# Nanobody variants against a DUF1508 protein

The target was a DUF1508 domain-containing protein from Micromonosporaceae, possibly one domain of a longer chain. Its site consisted mainly of β-strands bearing aromatic and polar side chains.

Target sequence: MEQRKHWWNGKWGRAARKDVYLRVSGDQWYVEQRAGGAEGVSHFFEYSSEEDALNTVRMLLAAPGDWRELSVRPPSR

Starting nanobody (VHH): EVQLLESGGGEVQPGGSLRLSCAASGFTVSSAPMSWYRQAPGKQREWVSLILNKSGPFYAESVKGRFTISRDNAKNTLYLQMSSLRAEDTAVYYCVRHRSKFVSTDPNTLDYWGQGTLVTVKP

Structure prediction before any mutation:
């Protein structure tokens, strides 16, 4: 599975931090919203197109916060 | 009627391995997102792993690289292969079927829990 994009709402801690990830595996697209950092709660969305996944990303990024795109580590081979 | 039966728990030394099984009936394991959760003594239930309908296993950070979730569609069974076990992995392990393709890992959104299977990692 390849991570394509990662956004962060600019906040810290379990109560406030939100992250959104866009990933792909084969022809399936995944969006993960994570609340509370690495040990937090996640919501997963599965789509068969990038367009539908990006629509969900746009909806999630409409939430309050200073959303910024973070660097994505290149996939291992 | 949907039923999930966890098995394969037991006592193991640190660094050991176990494979947990979750036999499903009333639905096919490939037709719904499924997860493993665990509850250590005195702690809240904690998400461990998720497998989605078509692919894309996901793991809690505490188990990445040590645990593997998988399905056997012919046996209608979900598995959790655990390796490099540690004392903090001691818990009752539960398998869960998610009702929606939009999956939350928050255990408080789930109201269907079996008895689970106990894993004890000796000190």
């Amino acid at each position: 599975m390849e991570q394509r994009k990662h956004w962060w709402n600019g906040k810290w801690g379990r109560a406030a931090r939100k992250d959104v990830y866009l990933r792909v595996s084969g022809d399936q697209w995944y969006v993960e919203q994570r609340a509370g950092g690495a040990e937090g709660v996640s919501h997963f969305f599965e789509y068969s197109s990038e367009e539908d996944a990006l629509n969900t990303v746009r909806m999630l990024l409409a939430a309050p916060g200073d959303w910024r795109e973070l660097s994505v580590r290149p996939p291992s081979r | 009627e949907v039923q999930l039966l966890e098995s394969g728990g037991g006592e193991v030394q640190p660094g050991g391995s176990l494979r947990l099984s979750c036999a499903a009936s009333g639905f096919t394991v490939s037709s719904a997102p499924m997860s493993w959760y665990r509850q250590a003594p005195g702690k809240q239930r904690e998400w461990v792993s998720l497998i989605l309908n078509k692919s894309g296993p996901f793991y809690a950070e505490s188990v990445k690289g040590r645990f593997t979730i998988s399905r056997d569609n012919a046996k209608n069974t979900l598995y959790l292969q655990m390796s490099s076990l540690r004392a903090e992995d001691t818990a009752v392990y539960y398998c869960v079927r998610h009702r929606s393709k939009f999956v939350s890992t928050d255990p408080n959104t789930l109201d269907y829990w079996g008895q689970g299977t106990l894993v004890t990692v000796k000190p």

All structures and binding outcomes here came from computation, not experiment. Residues were numbered sequentially along each chain, rather than by an antibody scheme.

Initially, the binder's CDR2 lay over target Y30, F44 and E46, while CDR3 ran alongside the target strand from V41 to F45. Each variant was made from the incumbent, the best design so far, and compared with it.

## 1. S55F and F102R

Binder S55 in CDR2 hydrogen-bonded to target Y30, and binder F102 in CDR3 rested against target F45. Mutating both was predicted to impair binding. The variant could not be placed reliably on the target, and neither mutation could be blamed individually.

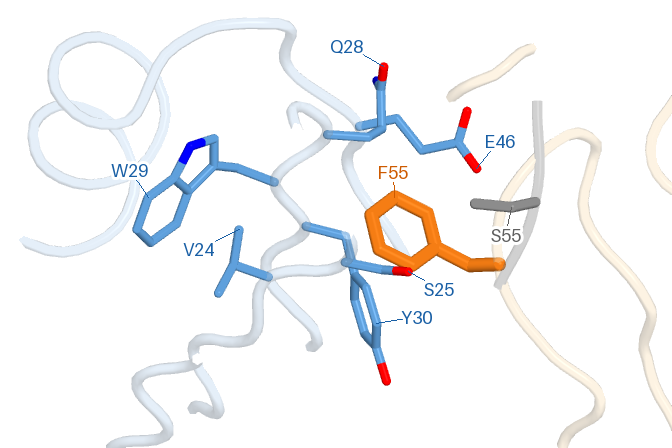
S55F near target Q28, Y30 and E46, with the old side chain gray, the new one orange and target residues blue. The close-ups each come from a single predicted structure, whose polar contacts are dashed; the text counts only contacts that most of the models share.

## 2. F102P

Proline replaced binder F102, the aromatic partner of target F45. This variant ranked lower. Its binding geometry was uncertain; proline removes the aromatic ring and restricts the backbone, and either change may have mattered in this sequence background.

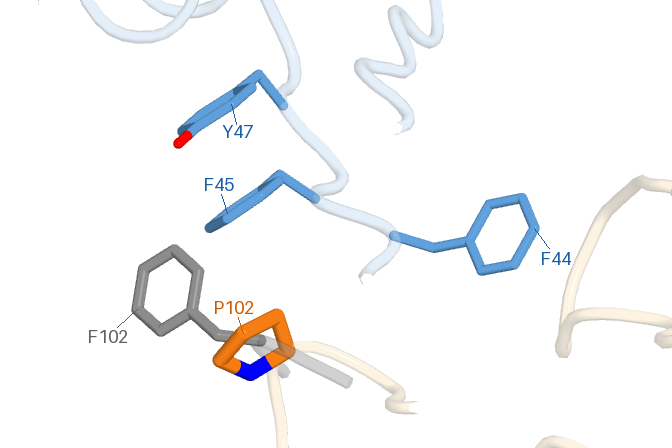
F102P beside target F44, F45 and Y47.

## 3. V103T

Binder V103 in CDR3 shared a backbone hydrogen bond with target F44. The predicted effect of threonine was negative. No dependable complex emerged. Threonine resembles valine in shape and can make the same backbone bond, so its added polarity was a possible cause.

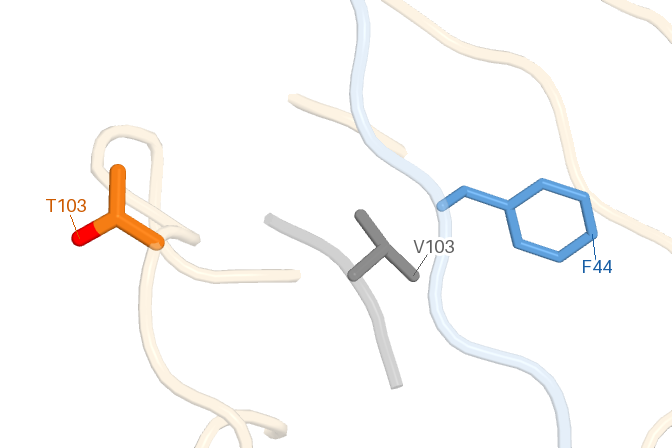
V103T near target F44, with the variant overlaid on the incumbent's pose.

## 4. S104G and T105N

In CDR3, S104 hydrogen-bonded to target H43, while binder T105 bonded to the backbone of target S42 and touched target F44. The double mutation was predicted to be damaging. New contacts could not be assigned. Glycine may have loosened the loop, or asparagine may have fitted poorly in threonine's place.

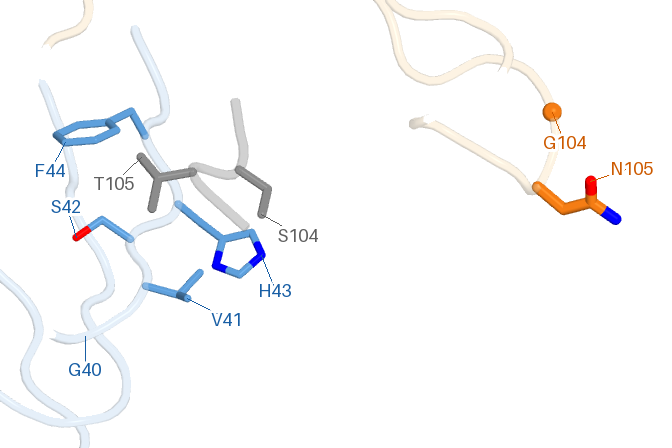
S104G and T105N overlaid on the incumbent's pose, near target S42, H43 and F44.

## 5. K54Y

Binder K54 in CDR2 lay against target Q28. With tyrosine there, the design ranked lower. The model gave no trustworthy placement, although a rigid ring might have suited this polar neighbor less than a flexible lysine did.

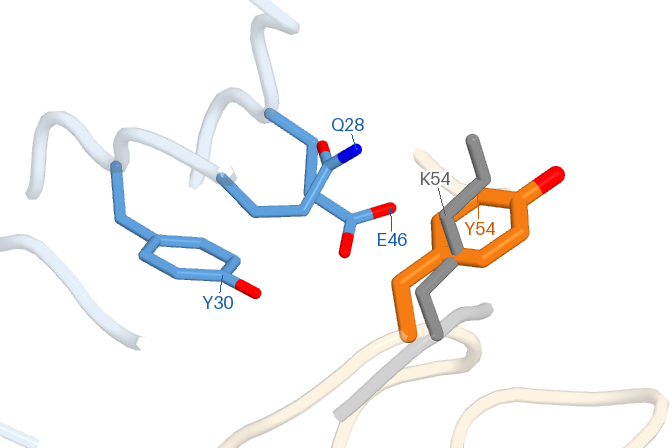
K54Y with target Q28, Y30 and E46.

## 6. L50V and T105D

Binder L50 in CDR2 and T105 in CDR3 both touched target F44, and the threonine also bonded to target S42. Together, the mutations were predicted to impair binding. The complex remained uncertain. Valine's shorter reach and aspartate's charge near an aromatic ring were both plausible costs.

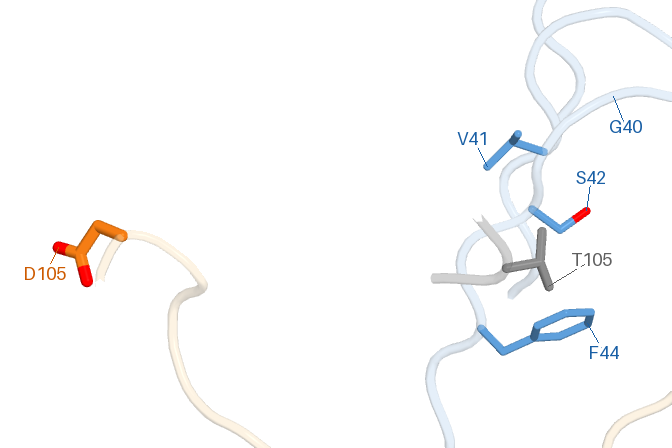
T105D on the incumbent's pose, beside target V41, S42 and F44.

## 7. N53Y

Binder N53 in CDR2 only grazed target E46. Substituting tyrosine had a negative predicted effect. No reliable arrangement was found, and the slight original contact did not explain the result.

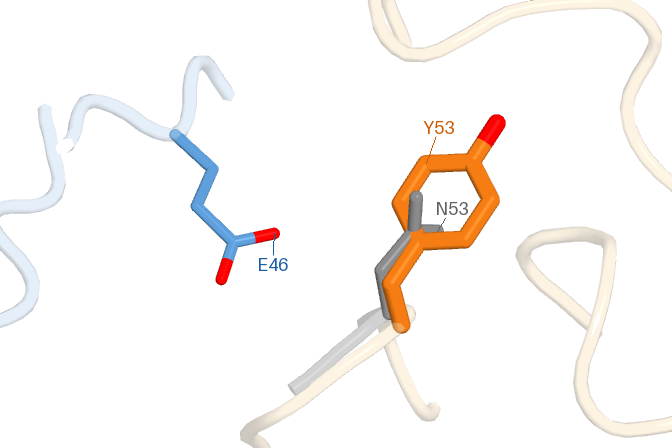
N53Y next to target E46.

## 8. L52F

Binder L52 in CDR2 sat against target Y30 and E46. The phenylalanine variant ranked far higher and replaced the starting design as the incumbent.

F52 kept both contacts and also reached target F44, although binder S104 lost its hydrogen bond to target H43. The larger, flat side chain probably filled the space between the two target aromatics more completely, burying more nonpolar surface.

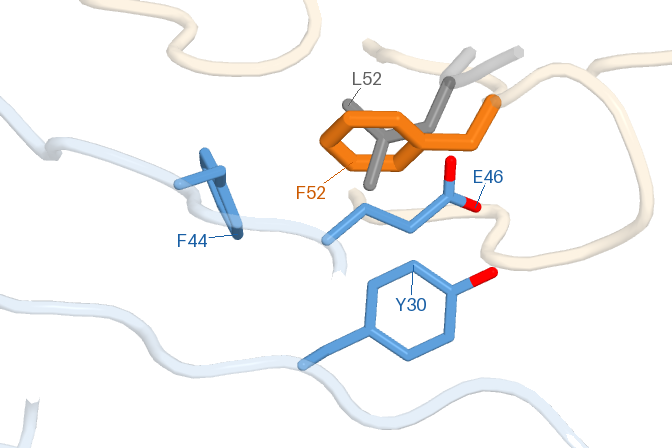
L52F among target Y30, F44 and E46.

## 9. S55R and V103S

In the new incumbent, binder S55 hydrogen-bonded to target S25, and binder V103 still paired with the backbone of target F44. This combination was predicted to be severely damaging. Its contacts were unresolved. Arginine may have crowded CDR2, or serine, which favors strand geometry less than valine, may have unsettled CDR3.

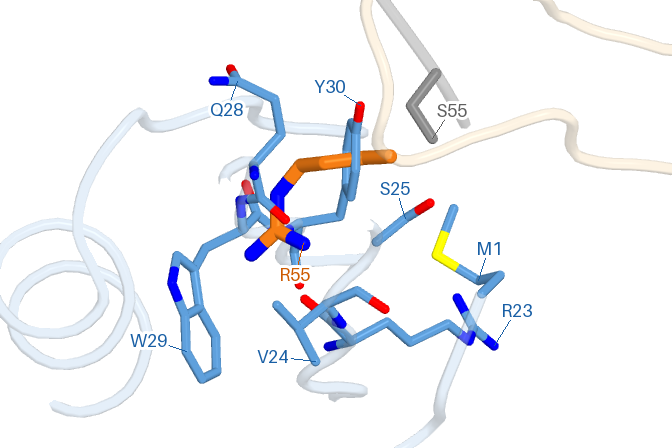
S55R superimposed on the incumbent's pose, near target R23, S25 and Y30.

## 10. P57M

Binder P57 in CDR2 made marginal contact with target M1. Methionine was predicted to improve binding, and it was carried forward alongside F52. The new side chain also only brushed target M1, so contacts did not explain the gain. Releasing proline's backbone constraint may have helped the loop settle.

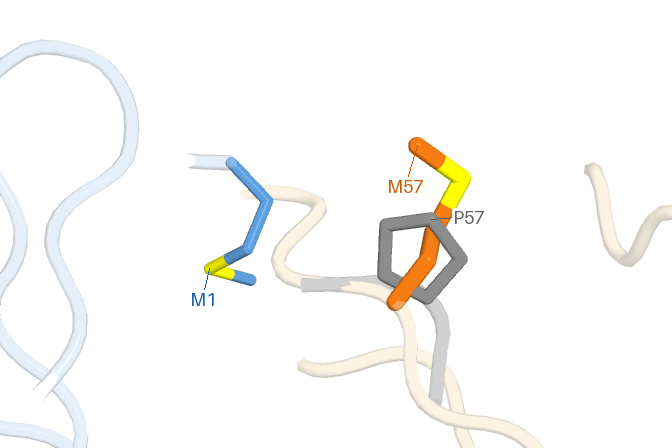
P57M beside target M1.

## 11. S55G and F102P

By now, binder S55 only skimmed target Y30, while binder F102 leaned on target F45 and Y47. The pair of mutations was predicted to be advantageous, and both entered the incumbent.

G55 lightly touched target Y30 and E46. Binder P102 kept the contact with target F45 and met H43 instead of Y47. Because F102P alone had ranked lower in the starting design, its effect may have depended on G55 or the mutations already adopted. Alternatively, glycine may have outweighed a cost of proline.

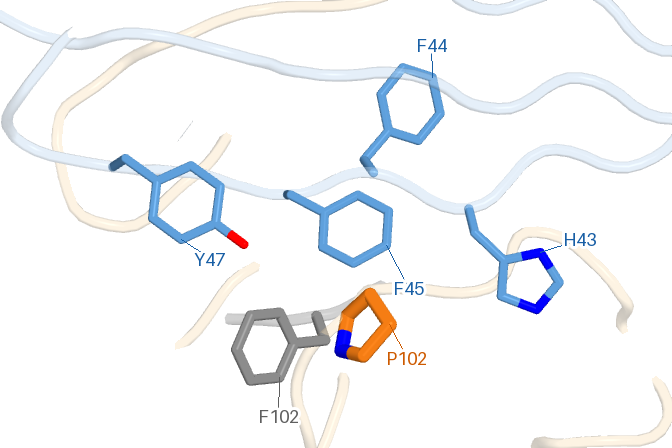
F102P with target H43, F45 and Y47.

## 12. L50K and N53Y

Binder L50 pressed against target F44, whereas binder N53 scarcely reached target E46. The variant ranked far lower. It could not be positioned with confidence. Burying lysine's charge at a hydrophobic contact was a likely penalty, but N53Y had already ranked lower alone and could have contributed.

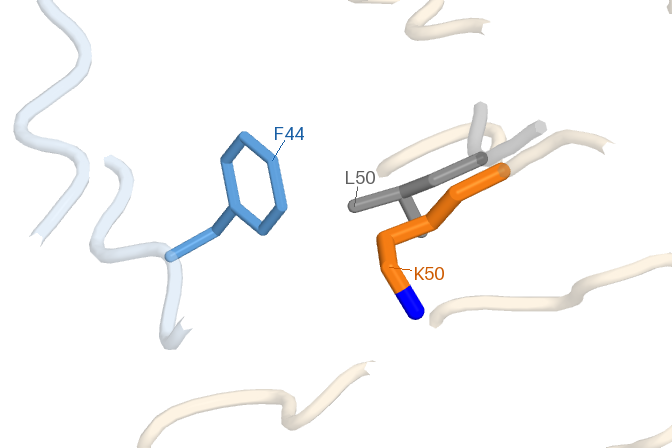
L50K next to target F44.

## 13. G56V

Binder G56 in CDR2 hydrogen-bonded through its backbone to target Y30. Valine was predicted to be tolerated, ranking about level, and the incumbent stayed.

V56 touched target M1, S25 and Y30 without that bond. Packing was also lost between binder K54 and target E46, and between binder T105 and target S42. The gains and losses apparently canceled.

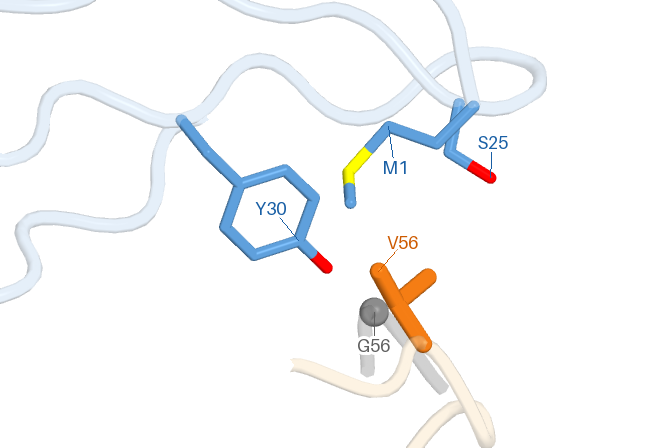
G56V among target M1, S25 and Y30.

## 14. K54T

Binder K54 now lay against target Q28 and E46, with its backbone hydrogen-bonded to the latter. The predicted effect of threonine was neutral, so lysine remained. T54 kept both neighbors and hydrogen-bonded to target Y30 and E46, suggesting that a small polar residue could serve here without a positive charge.

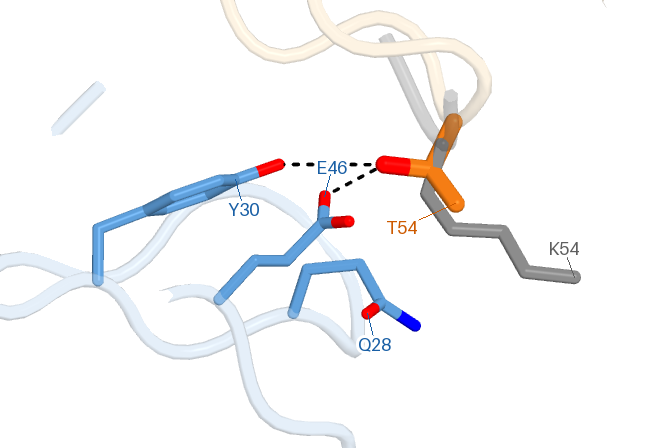
K54T beside target Q28, Y30 and E46.

## 15. T105Y

Binder T105 held the backbone of target S42 through both its own backbone and its hydroxyl, while nestling against target S42 and F44. Tyrosine was predicted to impair binding greatly.

Y105 touched only target V41, and binder D106 lost its contact with that residue. The ring probably could not fit where threonine's short side chain had placed a hydroxyl close to the strand, disrupting the backbone pairing too.

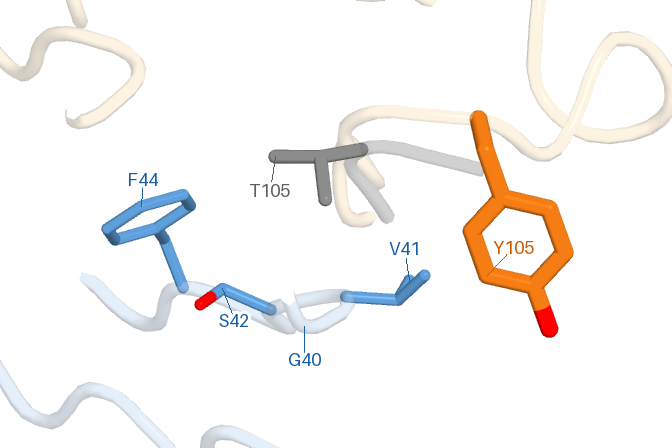
T105Y near target V41, S42 and F44.

## 16. G56W and P102K

Binder G56 offered its backbone to target Y30, and binder P102 rested on target H43 and F45. Changing both had a strongly negative predicted effect.

W56 contacted target M1, S25 and Y30 without the hydrogen bond, while binder K102 retained only target F45. Elsewhere, binder E61 and K101 gained packing with target R34 and E46, respectively, while binder K54 and S104 lost theirs with target E46 and H43. Tryptophan's bulk or the reduced coverage of target H43 could have been responsible.

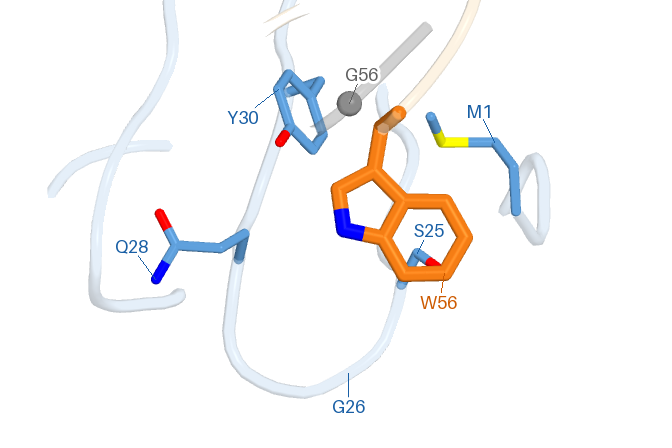
G56W with target M1, S25, Q28 and Y30.

## 17. F52T and K54R

Binder F52 spanned target Y30, F44 and E46, and binder K54 met target Q28 and E46. The variant ranked about the same as the incumbent and was not adopted.

T52 no longer reached target F44 but hydrogen-bonded to target E46, while binder R54 added a hydrogen bond to target Q28. These polar interactions may have offset the lost aromatic packing, so a ring at binder position 52 did not appear indispensable.

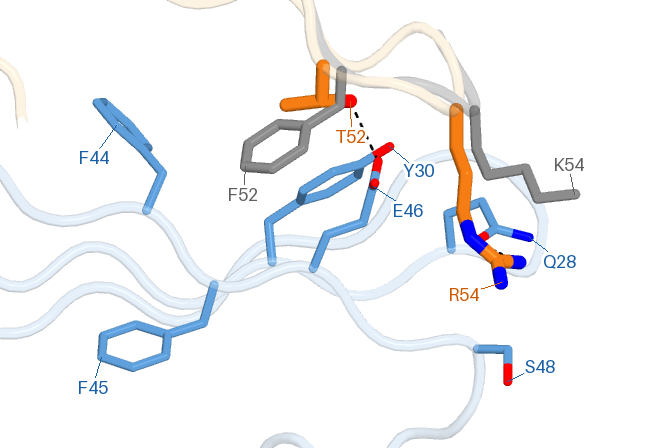
F52T and K54R near target Q28, Y30, F44 and E46.

## The resulting design and the target's preferences

The best design was variant 11, carrying L52F, S55G, P57M and F102P. It ranked far higher than the start, and its interface was predicted with confidence.

Final sequence: EVQLLESGGGEVQPGGSLRLSCAASGFTVSSAPMSWYRQAPGKQREWVSLIFNKGGMFYAESVKGRFTISRDNAKNTLYLQMSSLRAEDTAVYYCVRHRSKPVSTDPNTLDYWGQGTLVTVKP

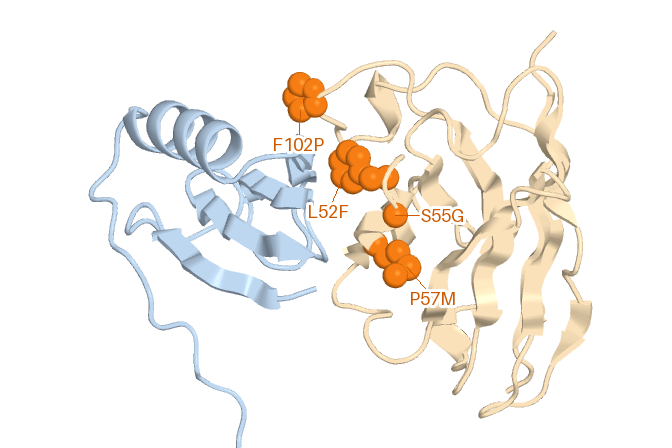
The whole final complex, with the target pale blue, the binder pale orange and side chains that differ from the start as orange spheres.

The predictions favored hydrophobic cover over the target's aromatics. Binder W47, L50, F52 and F58 surrounded target F44, and the last two also met target Y30, although binder W47 and F58 were never varied. At binder position 52, phenylalanine far outranked leucine, while threonine matched it when accompanied by R54. Elsewhere in CDR2, position 54 accepted lysine or threonine, position 56 accepted glycine or valine, and methionine outranked proline at 57.

In CDR3, the predictions favored backbone pairing of V103 and T105 with target F44 and S42. Valine at 103 and the compact, hydroxyl-bearing threonine at 105 outranked every variant that replaced them. Binder position 102 suited a nonpolar ring against target F45, with proline favored only alongside G55 in the later background.

The predictions argued against tyrosine at binder positions 53, 54 and 105, and against polar replacements for V103. Less directly, because the mutations came in pairs, they also disfavored charge at binder positions 50, 102 and 105, and very bulky side chains at 55 and 56.